Student: The target is 1,4-dihydroxy-2-naphthoyl-CoA hydrolase from Oscillatoriales: MTDLGYIYKRTIRFQDTDAAGVVYFANILAICHEAYEASLNQAGINLKSFFVNPDFAIPIVHASVDFRFPLFCGDQILIELNSEIINENSFKIQYEIGLDNSNQLIAEAITKHICINPKTRQRQPLPSAIIHWLEKA

The starting nanobody is: EVQLVESGGGLVQPGGSLTLSCAASGFTISSYAMAWYRQAPGKKRELVAGIFRNGDTLYMDSVKGRFTISRDNAKNSVYLQMNSLRAEDTAVYYCAASKFLFSSKLYWGQGTLVTVSS

A model of the two together, with the target as the first chain:
Amino acid sequence: MTDLGYIYKRTIRFQDTDAAGVVYFANILAICHEAYEASLNQAGINLKSFFVNPDFAIPIVHASVDFRFPLFCGDQILIELNSEIINENSFKIQYEIGLDNSNQLIAEAITKHICINPKTRQRQPLPSAIIHWLEKA
Amino acid sequence: EVQLVESGGGLVQPGGSLTLSCAASGFTISSYAMAWYRQAPGKKRELVAGIFRNGDTLYMDSVKGRFTISRDNAKNSVYLQMNSLRAEDTAVYYCAASKFLFSSKLYWGQGTLVTVSS
């Protein structure tokens, strides 16, 4: 199984920053989620039907962020994603955030996702579209 | 055994050009981000250029427009074309591999010296 990293390019906006003029730490996870959404969309997954699907739900059950340096409005960042299967019901995404013109690692994050049946809340196998996305190299 | 072997360094006059090569063995470069770093005497090693797994490239401002990173997956090799060389480009140049371009490098080459002087 081979995987290709996905790269999400983004400019830090004024609204991402707090009163001190730096990106508030919780917003890093939101920005990572943007990258996750963009990766799904690039793979042909319709986000509207994906997040409101009667047959499955894929909630995040774990999230962590390690911060190294602050981000300011106007910073141009690159987010590298790597997704891998944990088991038949779950996967994780690793995010590494850097500036687009330096070797400075700004932050890294991990999210873990499980597939459940929305009615019963029991774990179930990942949908084939998600398997394909995880296996796309 | 994993190896990265740089070649192509040498003495060149200011304004000249040089092509560095990095041959990889023991792994497939297409599965990694590849980068060129350099270290001048008494200075920290710094990123010069990187190429992501998807083929996108990244350049430090000091070399943008003058240097070009490329890779040839069939030859399992990475290249750095250096044009309009300046005295401040004098350094040992290292090839490196990692899963993410910004993460700690898994593999490093031995380095090749580039000297820019008249």

Tutor: Every structure and outcome here is a computed prediction, with no binding measurements behind it.

Student: What does F100Y, in the binder's CDR3, do?

Tutor: Predicted affinity falls. The mutation adds only a hydroxyl to the ring, but neither design has a reliable placement on the target, so contacts can't explain why.

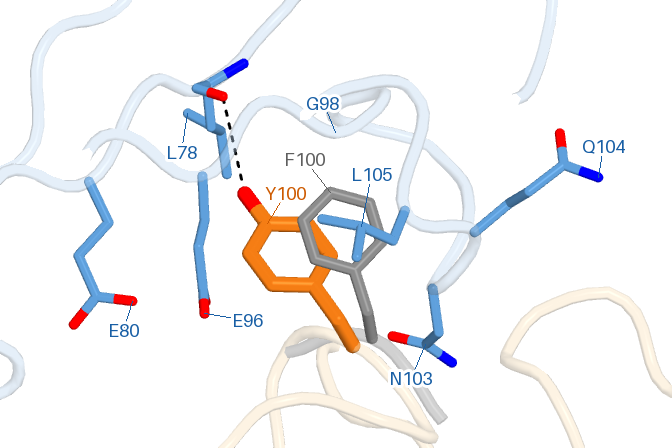
F100Y near target Leu78, Glu80 and Glu96, with the old binder overlaid on the new pose, the old side chain gray, the new one orange and target residues blue. Dashes in these pictures mark polar contacts in a single prediction; some don't hold up in repeat predictions, and the text doesn't count them.

Student: And S103H, in the same loop?

Tutor: It ranks lower than the parent, which is still the starting design. A small hydroxyl side chain becomes a bulkier ring, and the binding mode stays uncertain.

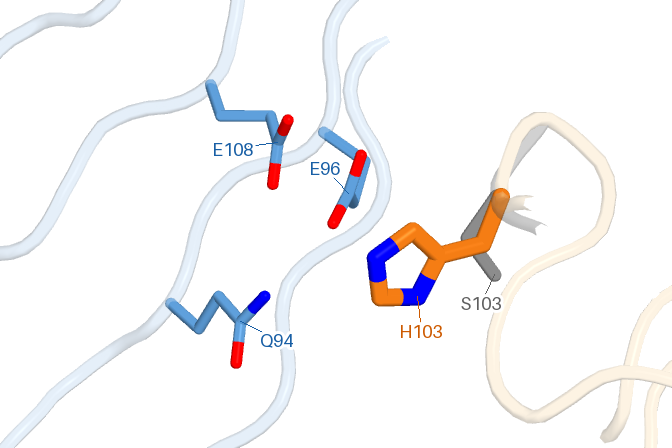
S103H with target Gln94, Glu96 and Glu108.

Student: What about F100D?

Tutor: That is expected to hurt. Aspartate replaces a large nonpolar surface with a negative charge, though there are no dependable contacts to compare.

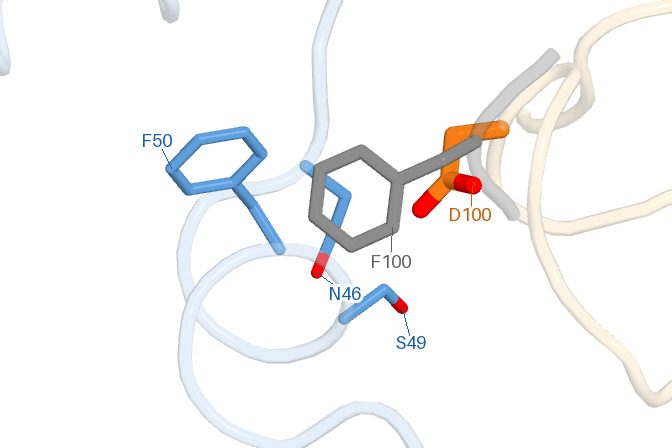
F100D with target Asn46, Ser49 and Phe50, the old binder overlaid on the new pose.

Student: How does F100A fare?

Tutor: The modelled interaction gets weaker. The pose remains unsettled, but alanine adds no charge, which suggests that losing bulk here is itself costly.

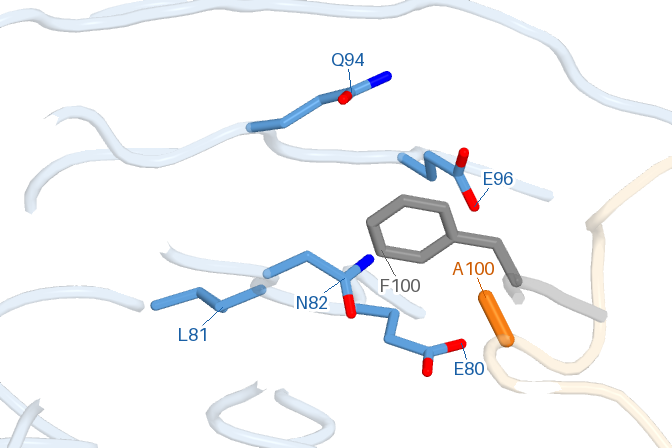
F100A with target Glu80, Asn82 and Gln94.

Student: And a positive charge, with F100K?

Tutor: It also ranks lower, with no trustworthy pose. Lysine is long, so length alone seems insufficient, and the position may prefer something nonpolar.

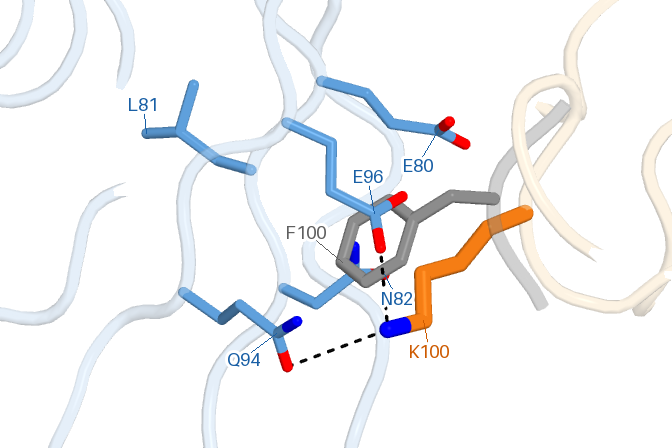
F100K with target Glu80, Gln94 and Glu96.

Student: What happens with S103G?

Tutor: The ranking is about level, so the parent stays. This candidate does have a definite pose, in which the backbone of binder Gly103 hydrogen-bonds to target Glu96, a bond that needs no side chain from the binder.

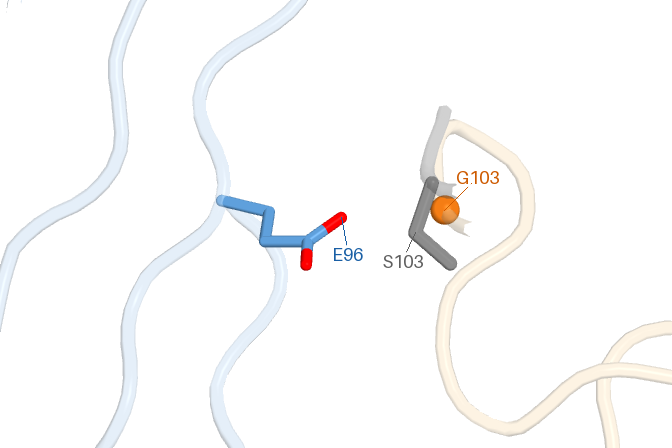
S103G with target Glu96.

Student: Suppose R53K and L58V in CDR2 come with K99S in CDR3?

Tutor: Together they are predicted to destabilize the complex. They swap one basic group for another, shorten a nonpolar side chain and remove a charge. There is no clear pose, and their effects can't be separated.

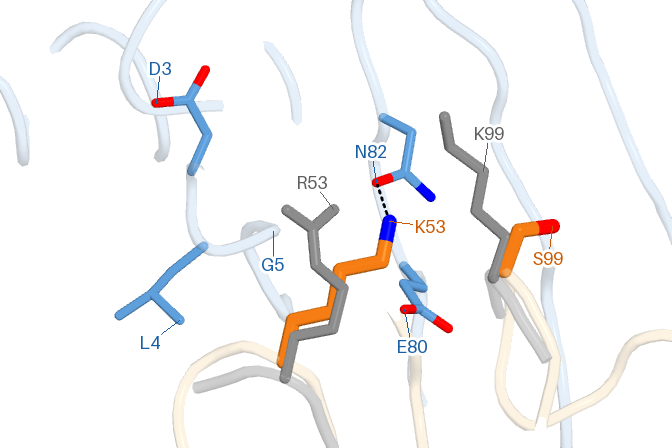
R53K and K99S with target Asp3, Glu80 and Asn82.

Student: What does S103F give?

Tutor: Predicted affinity drops. The contacts are uncertain, but histidine and phenylalanine both lose ground while glycine is tolerated, so I infer that binder position 103 has little room.

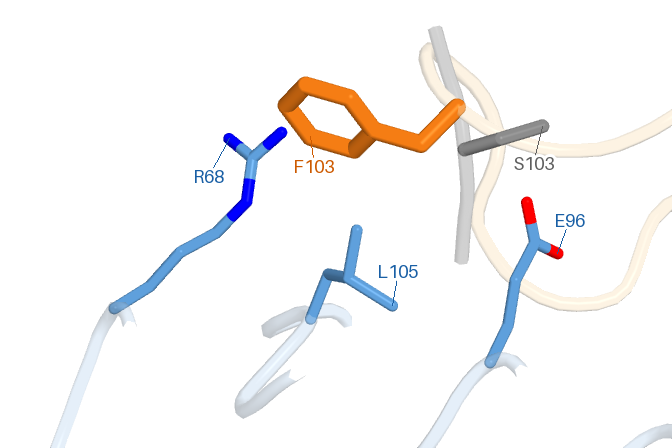
S103F with target Arg68, Glu96 and Leu105.

Student: How about L58K, F100N and S103K together?

Tutor: That candidate ranks lower and finds no convincing placement. Two nonpolar side chains turn polar or charged, and position 103 grows. Any of these could contribute.

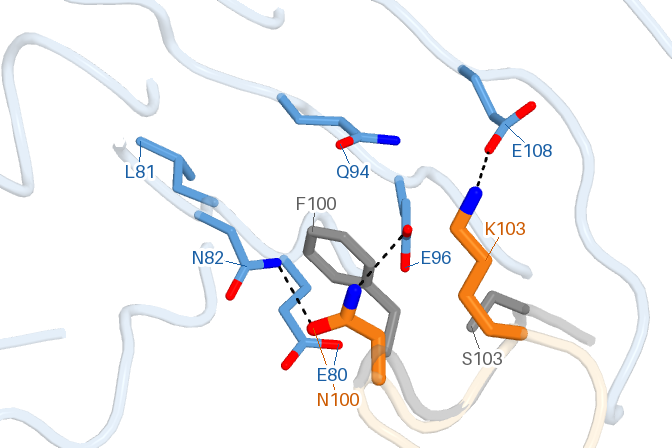
F100N and S103K with target Glu80, Glu96 and Glu108.

Student: What does D56T do in CDR2?

Tutor: Predicted affinity rises, and this becomes the parent. Where the Asp56 design has no settled pose, binder Thr56 rests against target Ile7. Threonine is uncharged and carries a methyl group, which probably suits that nonpolar strand residue better than a carboxylate does.

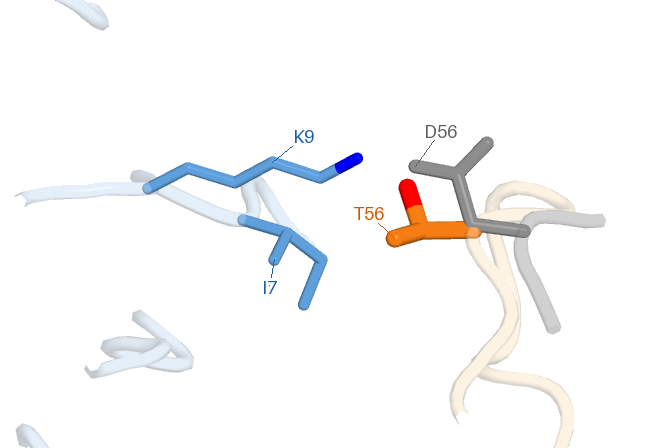
D56T with target Ile7 and Lys9.

Student: On that parent, what about F100M?

Tutor: The modelled interaction gets much stronger, and Met100 is carried forward with Thr56. The parent's Phe100 lies against target Glu80, Asn82, Gln94 and Glu96. Methionine keeps those contacts and also reaches target Leu81.

CDR2 changes partners too. Binder Arg53 gives up its salt bridge and hydrogen bond with target Asp3, gaining a salt bridge to target Glu80 and a hydrogen bond to the Leu81 backbone. Binder Asn54 gains a backbone-to-backbone hydrogen bond with target Leu4.

Although methionine's neighbors are mostly polar, their side chains have carbon stretches to pack against. A flexible, nonpolar chain may fit among them better than a rigid ring. That agrees with the losses for tyrosine, tiny alanine and charged aspartate and lysine, though those come from the earlier parent.

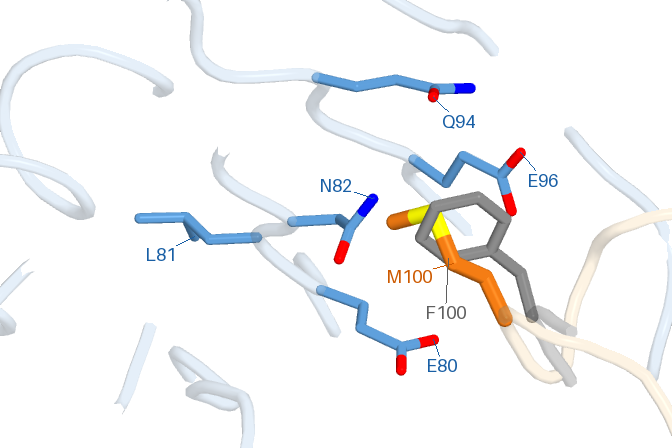
F100M with target Glu80, Leu81, Asn82, Gln94 and Glu96.

Student: What comes of R53Y, L58F and S103N?

Tutor: Predicted affinity falls sharply, and the pose becomes unreliable. In the parent, Arg53 bonds to target Glu80, Leu81 and Asn82, Leu58 lies against target Asp100, and Ser103 hydrogen-bonds to target Glu96. Tyrosine cannot replace arginine's salt bridge, which is one plausible cause, but the larger side chains at 58 and 103 may also interfere.

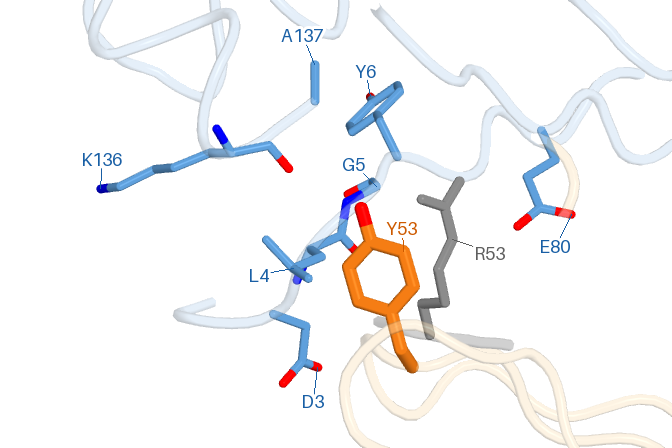
R53Y with target Asp3, Leu4 and Glu80, the candidate overlaid on the parent's pose.

Student: And A33P, in CDR1?

Tutor: Predicted affinity is essentially unchanged, so the parent keeps Ala33. The alanine has no consistent target contact, and proline only grazes target Glu80. Binder Arg53 gains packing with target Leu4 but loses its Glu80 salt bridge and Asn82 hydrogen bond, while binder Phe102 leaves target Leu78. The contacts don't explain why those losses cost so little, but they suggest the salt bridge isn't indispensable.

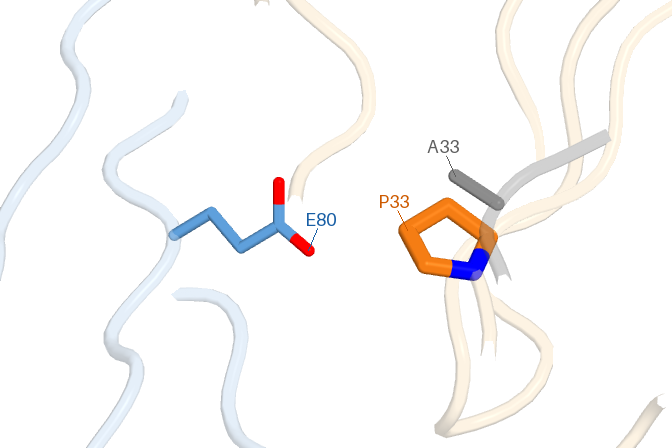
A33P with target Glu80.

Student: How do S31F, F52W and L58T fare?

Tutor: They are predicted to destabilize the complex greatly, leaving no clear binding mode. The parent's Ser31, in CDR1, just brushes target Leu4, its Phe52, in CDR2, nestles against target Ile7, Leu78 and Glu80, and its Leu58 meets target Asp100. Tryptophan may be too large for the phenylalanine's place, but this candidate doesn't isolate it.

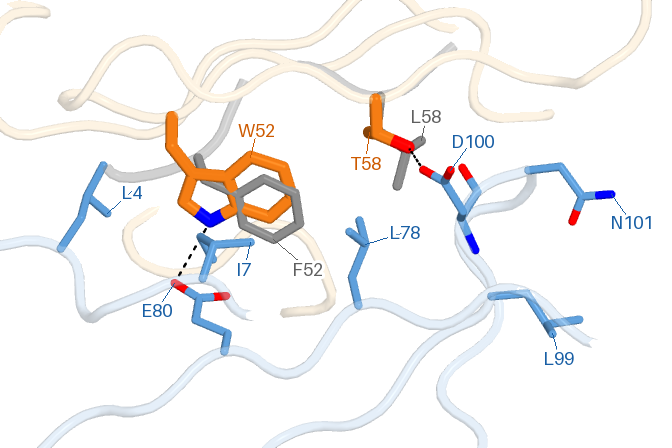
F52W and L58T with target Ile7, Leu78, Glu80 and Asp100.

Student: What about F52Y, N54D and F102Y?

Tutor: This ranks far lower, with no dependable pose. Binder position 52 gains a hydroxyl where the parent's ring meets nonpolar target Ile7 and Leu78. Binder Asn54 sits against target Asp3, so aspartate there might be repelled. The parent's Phe102, in CDR3, covers target Leu78, Ile97, Gly98, Asn103 and Leu105, and the effect of adding its hydroxyl can't be told apart from the others.

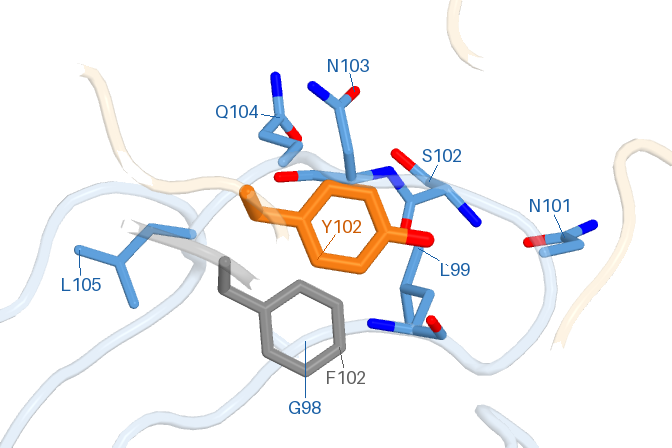
F102Y with target Gly98, Leu99 and Asn103, the candidate overlaid on the parent's pose.

Student: And R53Q, L58I and F102L?

Tutor: They are expected to hurt badly, and the placement is again uncertain. Glutamine lacks the charge that pairs with target Glu80, isoleucine changes the branching beside target Asp100, and leucine offers less surface to the patch around target Leu78 and Leu105. The loss may come from one mutation or several.

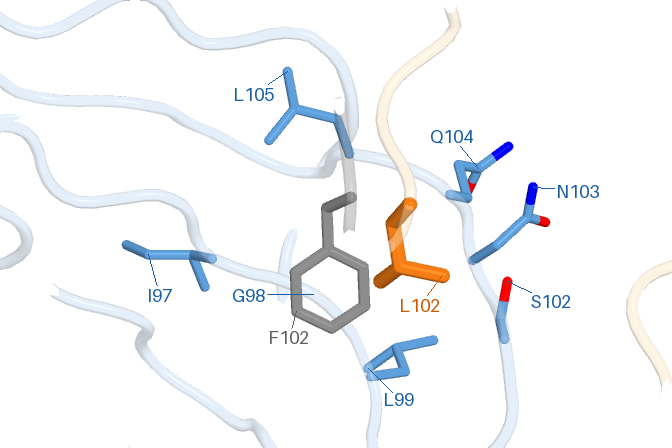
F102L with target Ile97, Gly98 and Leu105, the candidate overlaid on the parent's pose.

Student: What happens with Y59F, F102Y and K105E?

Tutor: The modelled interaction gets stronger, and all three are kept. Binder Tyr102 retains the phenylalanine's contacts, adds packing with target Glu96 and hydrogen-bonds to the backbone of target Leu99. Binder Phe59, in CDR2, only skims target Asp100 and Asn101, as the tyrosine does in the parent. Binder Glu105, in CDR3, lightly meets target Asn103, whereas Lys105 has no steady partner.

The new hydrogen bond is a plausible reason for the gain, though F102Y is never tested alone. Its presence here does suggest that the loss alongside F52Y and N54D owes more to those mutations.

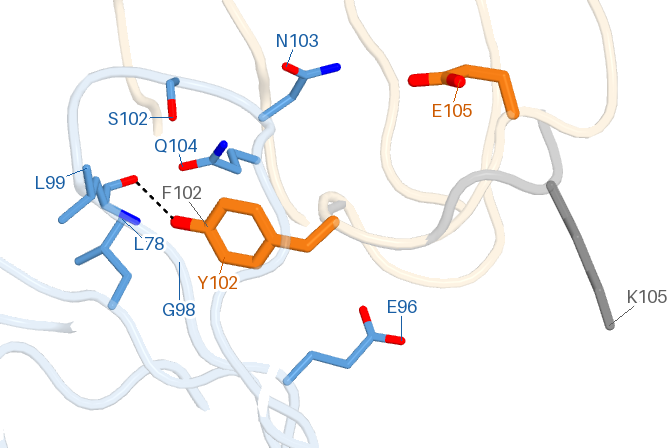
F102Y and K105E with target Leu78, Glu96, Leu99 and Asn103.

Student: Which design ranks highest overall?

Tutor: That one, which carries D56T, Y59F, F100M, F102Y and K105E. It ranks far above the start and has a confidently predicted interface.

Its sequence is: EVQLVESGGGLVQPGGSLTLSCAASGFTISSYAMAWYRQAPGKKRELVAGIFRNGTTLFMDSVKGRFTISRDNAKNSVYLQMNSLRAEDTAVYYCAASKMLYSSELYWGQGTLVTVSS

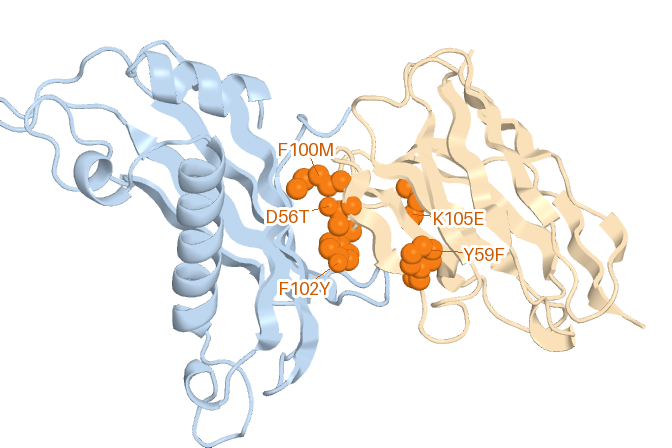
The whole final complex, with the target pale blue, the binder pale orange and side chains that differ from the start as orange spheres.

Student: So what does this target want from a binder?

Tutor: The predictions favor nonpolar packing across the target's strands, edged with hydrogen bonds. In CDR3, that means flexible methionine at 100 against target Glu80, Asn82, Gln94 and Glu96, and an aromatic ring at 102 over target Leu78 and Leu105, with tyrosine also bonding to the Leu99 backbone. Binder position 103 does best small, bonding to target Glu96, while the backbone of binder Leu101 bonds to target Glu80.

In CDR2, they favor Phe52 against target Ile7 and Leu78, Arg53 by target Glu80, neutral Asn54 along the backbone of target Leu4, Thr56 on target Ile7 and Leu58 on target Leu78. Support for 52, 53, 54 and 58 comes only from contacts and combined mutations. The binder's framework residues Tyr37, Leu47 and Asp61 hold the target loop from Asn101 to Asn103, though no candidate varies them.

The predictions argue against aspartate at binder position 56, tyrosine or charged or tiny residues at 100, and rings at 103. More tentatively, they disfavor enlarging Phe52, replacing Arg53, making position 54 acidic or removing the ring at 102.